# An antibody Fv against the S4 domain protein YaaA

The target is the bacterial S4 domain protein YaaA: MSRVLCKWGGFIKDFVINGEFITLAQFLKEESIISSGGQAKWYLNENPVMLNGVLENRRGKKIHPGDQIVINKNLYNFIMG

The starting binder is an antibody Fv: VH: EVQLQQSGPELVKPGASVKMSCKASGYTSLEYPMHWVKQKPGQGLEWIGYIVPEFDYIKYNEKFKGKATLTSDKSSSTAYMELSSLTSEDSAVYYCARLQPFDYWGQGTLVTVSA VL: DIVMTQSPATLSVTPGDRVSLSCRASQSIYDRLHWYRQKSHESPRLLIKYATTLESGIPSRFSGSGSGSDFTLSINSVEPEDVGVYYCQNTYGSTKTFGSGTKLEIK

The predicted pose of the binder on its target:
Amino acid sequence: MSRVLCKWGGFIKDFVINGEFITLAQFLKEESIISSGGQAKWYLNENPVMLNGVLENRRGKKIHPGDQIVINKNLYNFIMG
Amino acid sequence: EVQLQQSGPELVKPGASVKMSCKASGYTSLEYPMHWVKQKPGQGLEWIGYIVPEFDYIKYNEKFKGKATLTSDKSSSTAYMELSSLTSEDSAVYYCARLQPFDYWGQGTLVTVSA
Amino acid sequence: DIVMTQSPATLSVTPGDRVSLSCRASQSIYDRLHWYRQKSHESPRLLIKYATTLESGIPSRFSGSGSGSDFTLSINSVEPEDVGVYYCQNTYGSTKTFGSGTKLEIK
């Protein structure tokens, strides 16, 4: 997966989903934002993400191809495998 | 209060270009998509593409690559769409709409291409 | 591209009728389906998001059902102000495809 560095030090990344969806917790773990799925509730409680422009803090939230997440000024585009 | 204010109607000749605007107010985040949608008179809706201004990230519907060019001015919270090489098939109302799904829409910009 | 097929093209009803509008996707789009209404000379308005979730401010007579490739918008008691064209929209994947619309008319 390639990253495009933004002027503000964040990045743009395409994230491939190899099935129907990935959960928000699984995404956070896959990107090494958290070390384990068990950390997701604590992390999201302090660091809510924007999913398609809406605040999301539910660790089980399903993310599908065509969705976008903004977290820490990084843009993730979710695409089909 | 979220508002998307679009530029006024355009009467243009075939072969010319036109650039229209969509000014966002009532929310200040540039991190979210602004979409563009075409509607020919009496017809349905056709998605053109979107821009995420903060990231200068643009996605086009393949059908509109080479026809539409999306840009933005972050300082004025204004998104732009330019249509090139106009033909009668480009006569339509063009909407801007934010996010996904499209929860707010501009009022539309009428483009009429007439010889 | 994912093709969205709406039926019927036109639906003429009497106020108070219960109506159902159909939208079919050419492949599974899971719940990535949204419904809009466009009144004459107005911009579209979001009614239902993610197949079943009523948008804030939309009357409760509107509901959505379905998943996968077959979706329904229901109005349990049509009112005169419901006249307009109803569009479904797919947002699964990279393109955002609209259906051709169903025109709702009052007799």

Residues are numbered sequentially along each chain. The heavy chain lies across target strands bearing Ile12, Met50, Gln68, Val70, Leu75 and Asn77, and reaches Lys73 in a loop. The light chain meets the target's His64–Pro65 loop and the nearby Glu20, Asp67 and Met80.

All structures and binding changes here are computed, and none has been checked by measurement. Each mutant is compared with the baseline, the best design up to that point.

## The light-chain loops and CDR-H1

The first mutant combines light-chain p.Arg32Lys and p.Tyr92Gln. Arg32, in CDR-L1, rests against target His64 and forms a salt bridge with Asp67, while Tyr92, in CDR-L3, covers target His64, Pro65 and Met80. Predicted binding is greatly reduced. The mutant cannot be placed on the target with confidence, and neither substitution can be singled out.

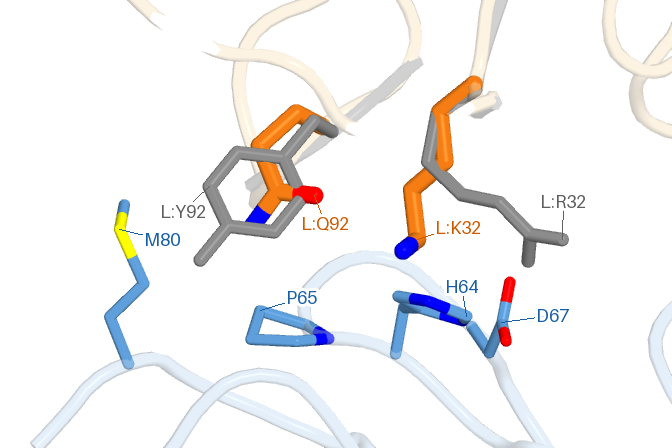
Light-chain p.Arg32Lys and p.Tyr92Gln are overlaid on the baseline pose, with old side chains gray, new ones orange, and target His64, Pro65, Asp67 and Met80 blue. These views use one predicted model apiece and draw its polar contacts as dashes; a bond that most other predictions lack is treated as absent in the text.

Heavy-chain p.Tyr32Phe removes the hydroxyl from a CDR-H1 ring lying against target Met50 and Gly53. This is predicted to strengthen binding, and the mutant becomes the baseline. Phenylalanine keeps the same contacts, so this fairly nonpolar spot may simply prefer a ring with no polar group to desolvate.

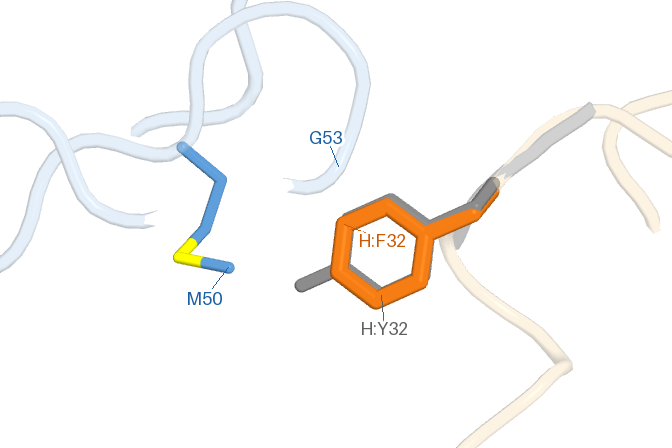
Heavy-chain p.Tyr32Phe is shown with target Met50 and Gly53.

Light-chain p.Gly93Asn adds a side chain where CDR-L3 makes a backbone-to-backbone hydrogen bond with target Pro65. It is expected to hurt. Asparagine reaches target Met80, but the hydrogen bond disappears, suggesting that glycine's small size or flexibility lets the backbones meet.

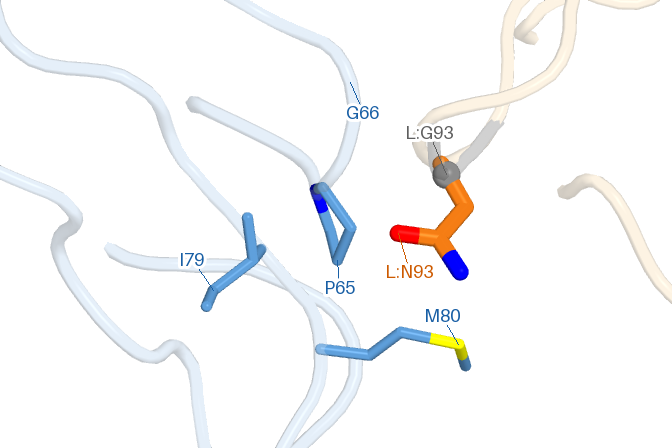
Light-chain p.Gly93Asn is shown with target Pro65, Gly66 and Met80.

Next door, light-chain p.Tyr92Asn replaces the ring covering target His64, Pro65 and Met80. The substitution is predicted to be severely damaging. Asparagine only grazes those residues, and a short amide probably cannot replace the broad face a ring offers to proline and methionine.

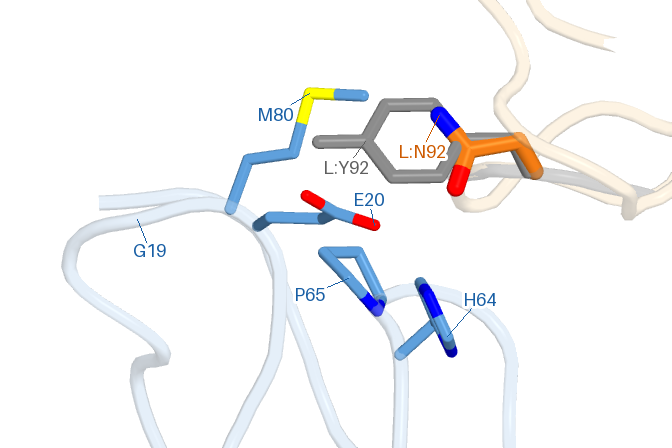
Light-chain p.Tyr92Asn is shown with target His64, Pro65 and Met80.

## The Gln68 face and the His64 loop

Heavy-chain p.Tyr57Ala truncates a CDR-H2 residue that lies against target Ile12, Leu75 and Asn77 and hydrogen-bonds to Asn77. Predicted binding is reduced. Alanine scarcely reaches Ile12 and Leu75 and loses the bond, so the position seems to need a longer side chain.

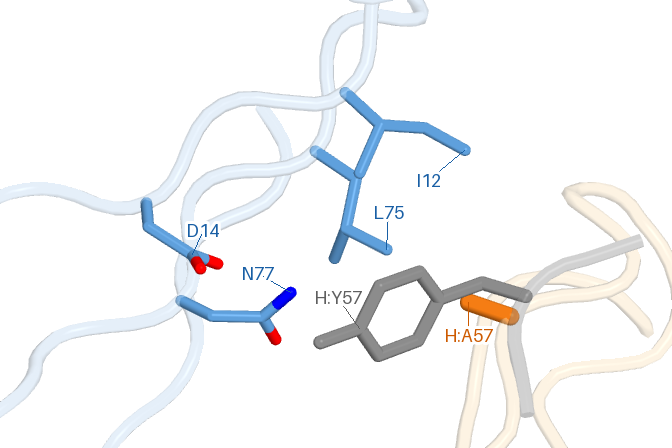
Heavy-chain p.Tyr57Ala is shown with target Ile12, Leu75 and Asn77.

Light-chain p.Tyr30Arg changes a CDR-L1 ring that leans on target Glu20 and His64. It is predicted to weaken binding sharply. No reliable pose emerges, so contacts cannot explain the loss, though a positive charge near Glu20 appears to be no substitute for the ring.

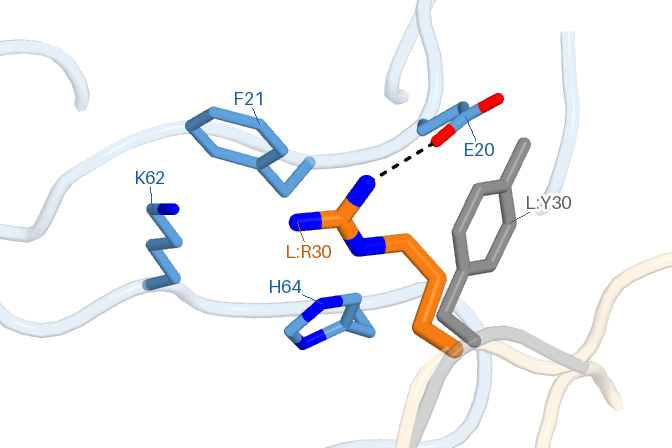
Light-chain p.Tyr30Arg is shown with target Glu20, Phe21, Lys62 and His64.

Heavy-chain p.Tyr57Gln with light-chain p.Tyr92Asn replaces the ring on target Ile12, Leu75 and Asn77 along with the one on His64, Pro65 and Met80. Predicted binding falls steeply. Gln57 hydrogen-bonds to target Gln68 and Asn77 and contacts Leu75, while Asn92 only brushes His64 and Pro65. Since p.Tyr92Asn alone is similarly costly, this says little about Gln57.

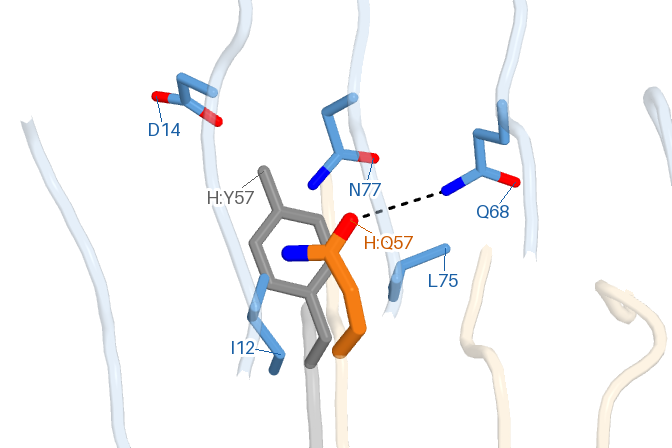
Heavy-chain p.Tyr57Gln is shown with target Ile12, Gln68, Leu75 and Asn77.

Another mutant pairs heavy-chain p.Tyr57Gln, again removing the ring beside target Ile12, Leu75 and Asn77, with heavy-chain p.Pro33Gln, at a CDR-H1 proline that hardly reaches target Gln68. The pair is predicted to be advantageous and joins the baseline. Both glutamines hydrogen-bond to Gln68, and Gln57 also bonds to Asn77 and contacts Ile12, although heavy-chain Leu99 leaves target Gly53. Amides both donate and accept hydrogen bonds, which plausibly suits this amide-rich patch, but the gain cannot be assigned to either substitution.

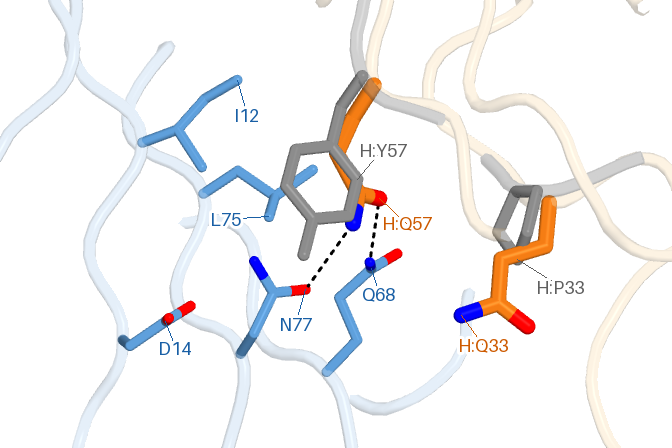
Heavy-chain p.Pro33Gln and p.Tyr57Gln are shown with target Ile12, Gln68, Leu75 and Asn77.

On this baseline, light-chain p.Tyr92Asn again removes the ring from target His64, Pro65 and Met80. It is predicted to weaken binding. Asparagine skims His64 and Pro65, and light-chain Arg32 now sits near the like-charged target Lys61. Lost packing remains the likeliest cause.

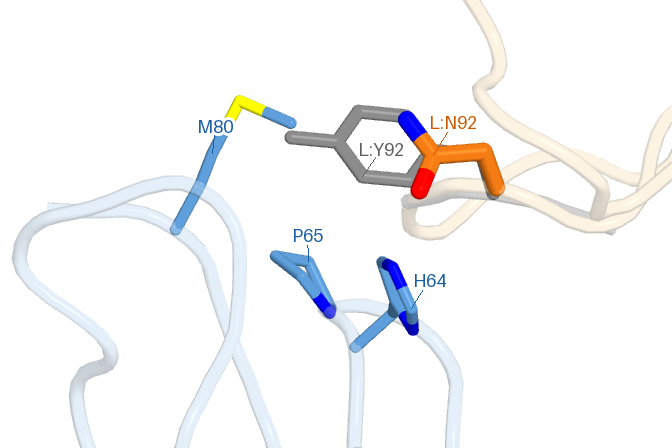
Light-chain p.Tyr92Asn is shown with target His64, Pro65 and Met80.

## The edges of CDR-H1 and CDR-L3

Heavy-chain p.Ser29Asn alters a CDR-H1 residue with no persistent target contact. Predicted binding is essentially unchanged, and the baseline stands. Asparagine finds no lasting partner either, as fits a peripheral position.

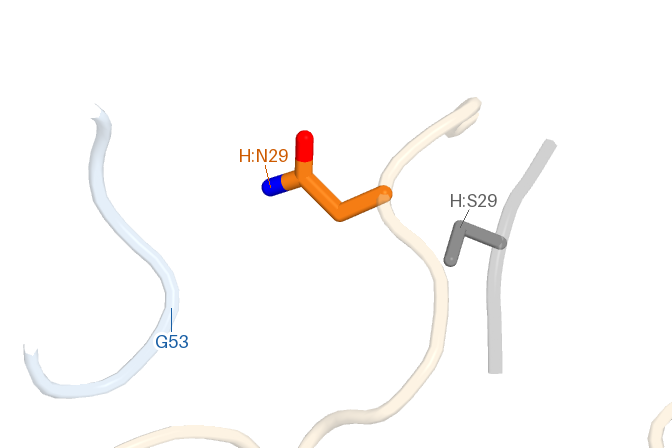
Heavy-chain p.Ser29Asn is shown with target Gly53.

Light-chain p.Lys96Phe replaces a CDR-L3 lysine that hydrogen-bonds to the backbone of target Gly66. It is predicted to be tolerated, without a gain, and is not kept. Phenylalanine makes only a glancing contact with Gly66, suggesting that the bond contributes little net benefit.

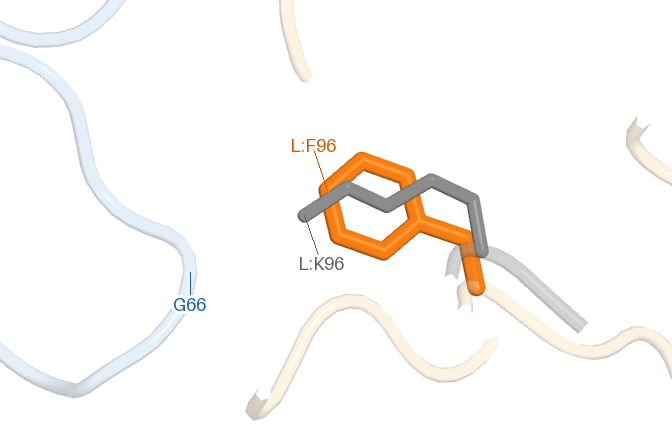
Light-chain p.Lys96Phe is shown with target Gly66.

## The Leu75 patch and the Asp67 contact

Heavy-chain p.Phe55Val is combined with light-chain p.Arg32His. Phe55, in CDR-H2, nestles among target Ile12, Val70, Lys73, Asn74 and Leu75, while Arg32 contacts target His64 and pairs with Asp67. The combination is expected to hurt. Valine touches target Trp8, Ile12 and Leu75 but misses Val70, Lys73 and Asn74, perhaps leaving the patch underfilled. His32 lies against His64 and hydrogen-bonds to Asp67, and heavy-chain Leu99 regains target Gly53.

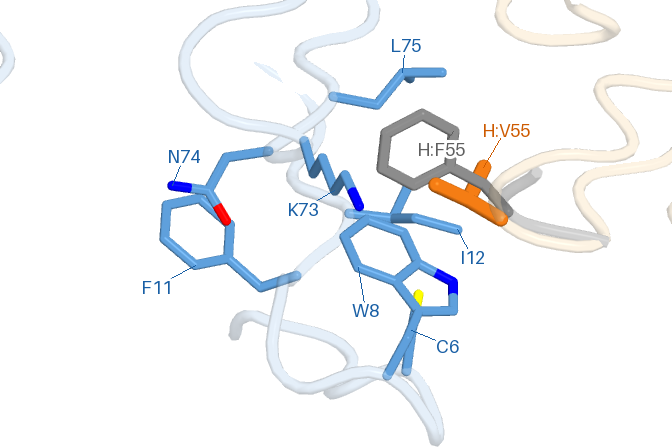
Heavy-chain p.Phe55Val is shown with target Trp8, Ile12, Lys73, Asn74 and Leu75.

Light-chain p.Arg32His alone changes the residue that engages target His64 and Asp67. Predicted binding is about the same, so the baseline keeps arginine. Histidine contacts both residues, and its hydrogen bond to Asp67 apparently stands in for the salt bridge. Heavy-chain Leu99 again returns to target Gly53. This points to p.Phe55Val as the source of the preceding loss.

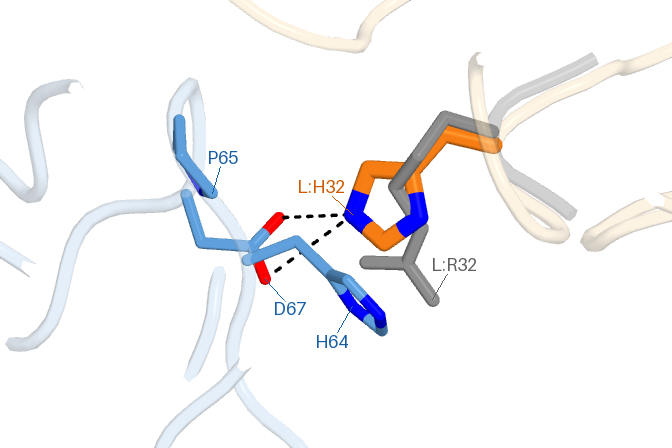
Light-chain p.Arg32His is shown with target His64, Pro65 and Asp67.

Heavy-chain p.Gln57Phe and p.Gln100Ile come together. Gln57 touches target Ile12 and bonds to Gln68 and Asn77, while Gln100, in CDR-H3, touches target Asn52 and bonds to the Gly66 backbone. Predicted binding is reduced. Phe57 lies against Ile12, Leu75 and Asn77, Ile100 stays on Asn52, and heavy-chain Tyr50 gains packing on Gln68. Neither new side chain can hydrogen-bond, which may explain the loss, though their shares are unknown.

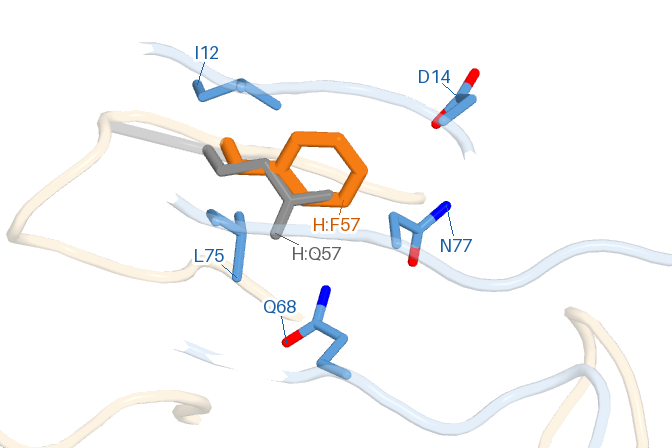
Heavy-chain p.Gln57Phe is shown with target Ile12, Gln68, Leu75 and Asn77.

Heavy-chain p.Pro53Met changes a CDR-H2 residue that has no regular contact with the target. Predicted binding is improved, and the substitution is carried forward. Methionine has no steady partner either, so direct contact does not explain the gain. Elsewhere, heavy-chain Glu31 forms a salt bridge with target Lys73, Tyr50 bonds to target Asn77, and Leu99 settles on target Gly53. Removing the proline may let the loops seat differently.

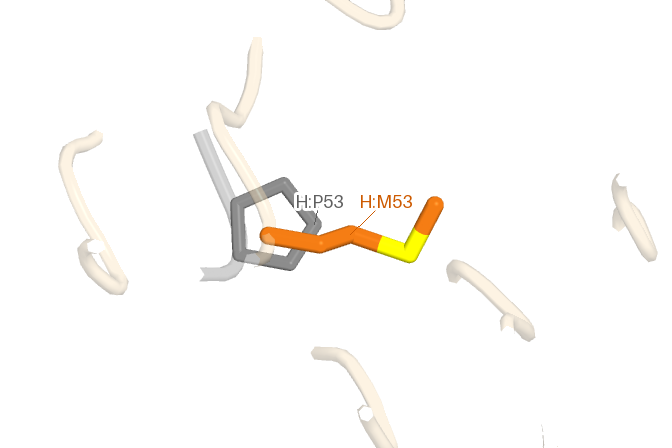
Heavy-chain p.Pro53Met is shown, with no target residue close enough to draw.

Heavy-chain p.Phe55Leu with light-chain p.Tyr92Gly removes one ring from target Trp8, Ile12, Val70, Lys73, Asn74 and Leu75, and another from Pro65 and Met80. The pair is predicted to be very damaging. Leu55 holds only Lys73 and Leu75, Gly92 makes little contact, and the pose moves. The bonds from heavy-chain Gln57 to target Gln68 and from light-chain Gly93 to target Pro65 are lost. Both rings probably help hold the orientation, but their effects are not separated here.

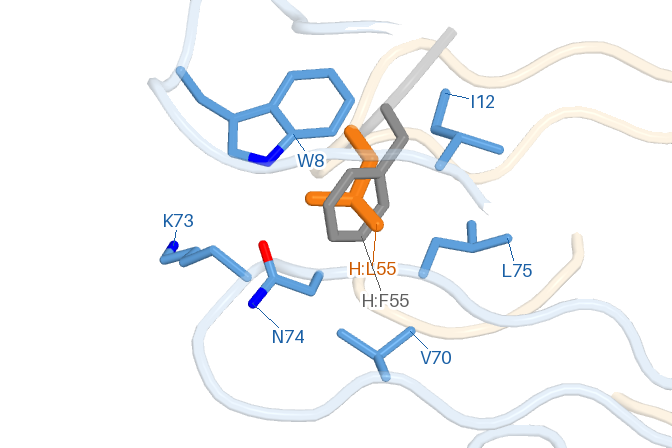
Heavy-chain p.Phe55Leu is shown with target Trp8, Ile12, Val70, Lys73, Asn74 and Leu75.

## The assembled interface

The best design carries heavy-chain p.Tyr32Phe, p.Pro33Gln, p.Pro53Met and p.Tyr57Gln with the original light chain: VH: EVQLQQSGPELVKPGASVKMSCKASGYTSLEFQMHWVKQKPGQGLEWIGYIVMEFDQIKYNEKFKGKATLTSDKSSSTAYMELSSLTSEDSAVYYCARLQPFDYWGQGTLVTVSA VL: DIVMTQSPATLSVTPGDRVSLSCRASQSIYDRLHWYRQKSHESPRLLIKYATTLESGIPSRFSGSGSGSDFTLSINSVEPEDVGVYYCQNTYGSTKTFGSGTKLEIK

Its interface is modelled with confidence, and it is predicted to bind much better than the start.

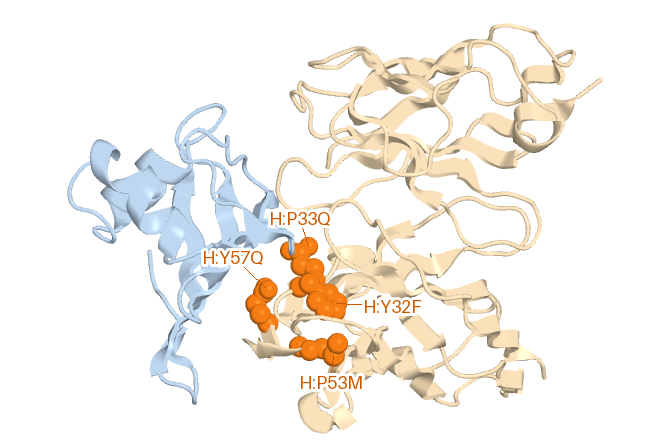
The final complex has the target in pale blue, the binder in pale orange, and side chains differing from the start as orange spheres.

The predictions favor a polar center flanked by aromatic rings. On one side, heavy-chain Phe55 fills the largely hydrophobic patch around target Ile12, Val70 and Leu75, with heavy-chain Glu31 and Glu54 paired to Lys73. On the other, light-chain Tyr92 covers target Pro65 and Met80, and light-chain Tyr30 covers Glu20 and His64. Between them, target Gln68 and Asn77 suit hydrogen-bonding partners such as heavy-chain Tyr50 and the Gln33–Gln57 pair.

Phenylalanine is favored over tyrosine at heavy-chain 32, although it is not among the final model's main contacts, and methionine over proline at heavy-chain 53. There is latitude at heavy-chain 29 and light-chain 96, and light-chain 32 accepts arginine or histidine opposite target Asp67. The predictions argue against shrinking the flanking rings, putting arginine at light-chain 30 or asparagine at light-chain 93, cutting heavy-chain 57 to alanine, and making heavy-chain 57 and 100 nonpolar together.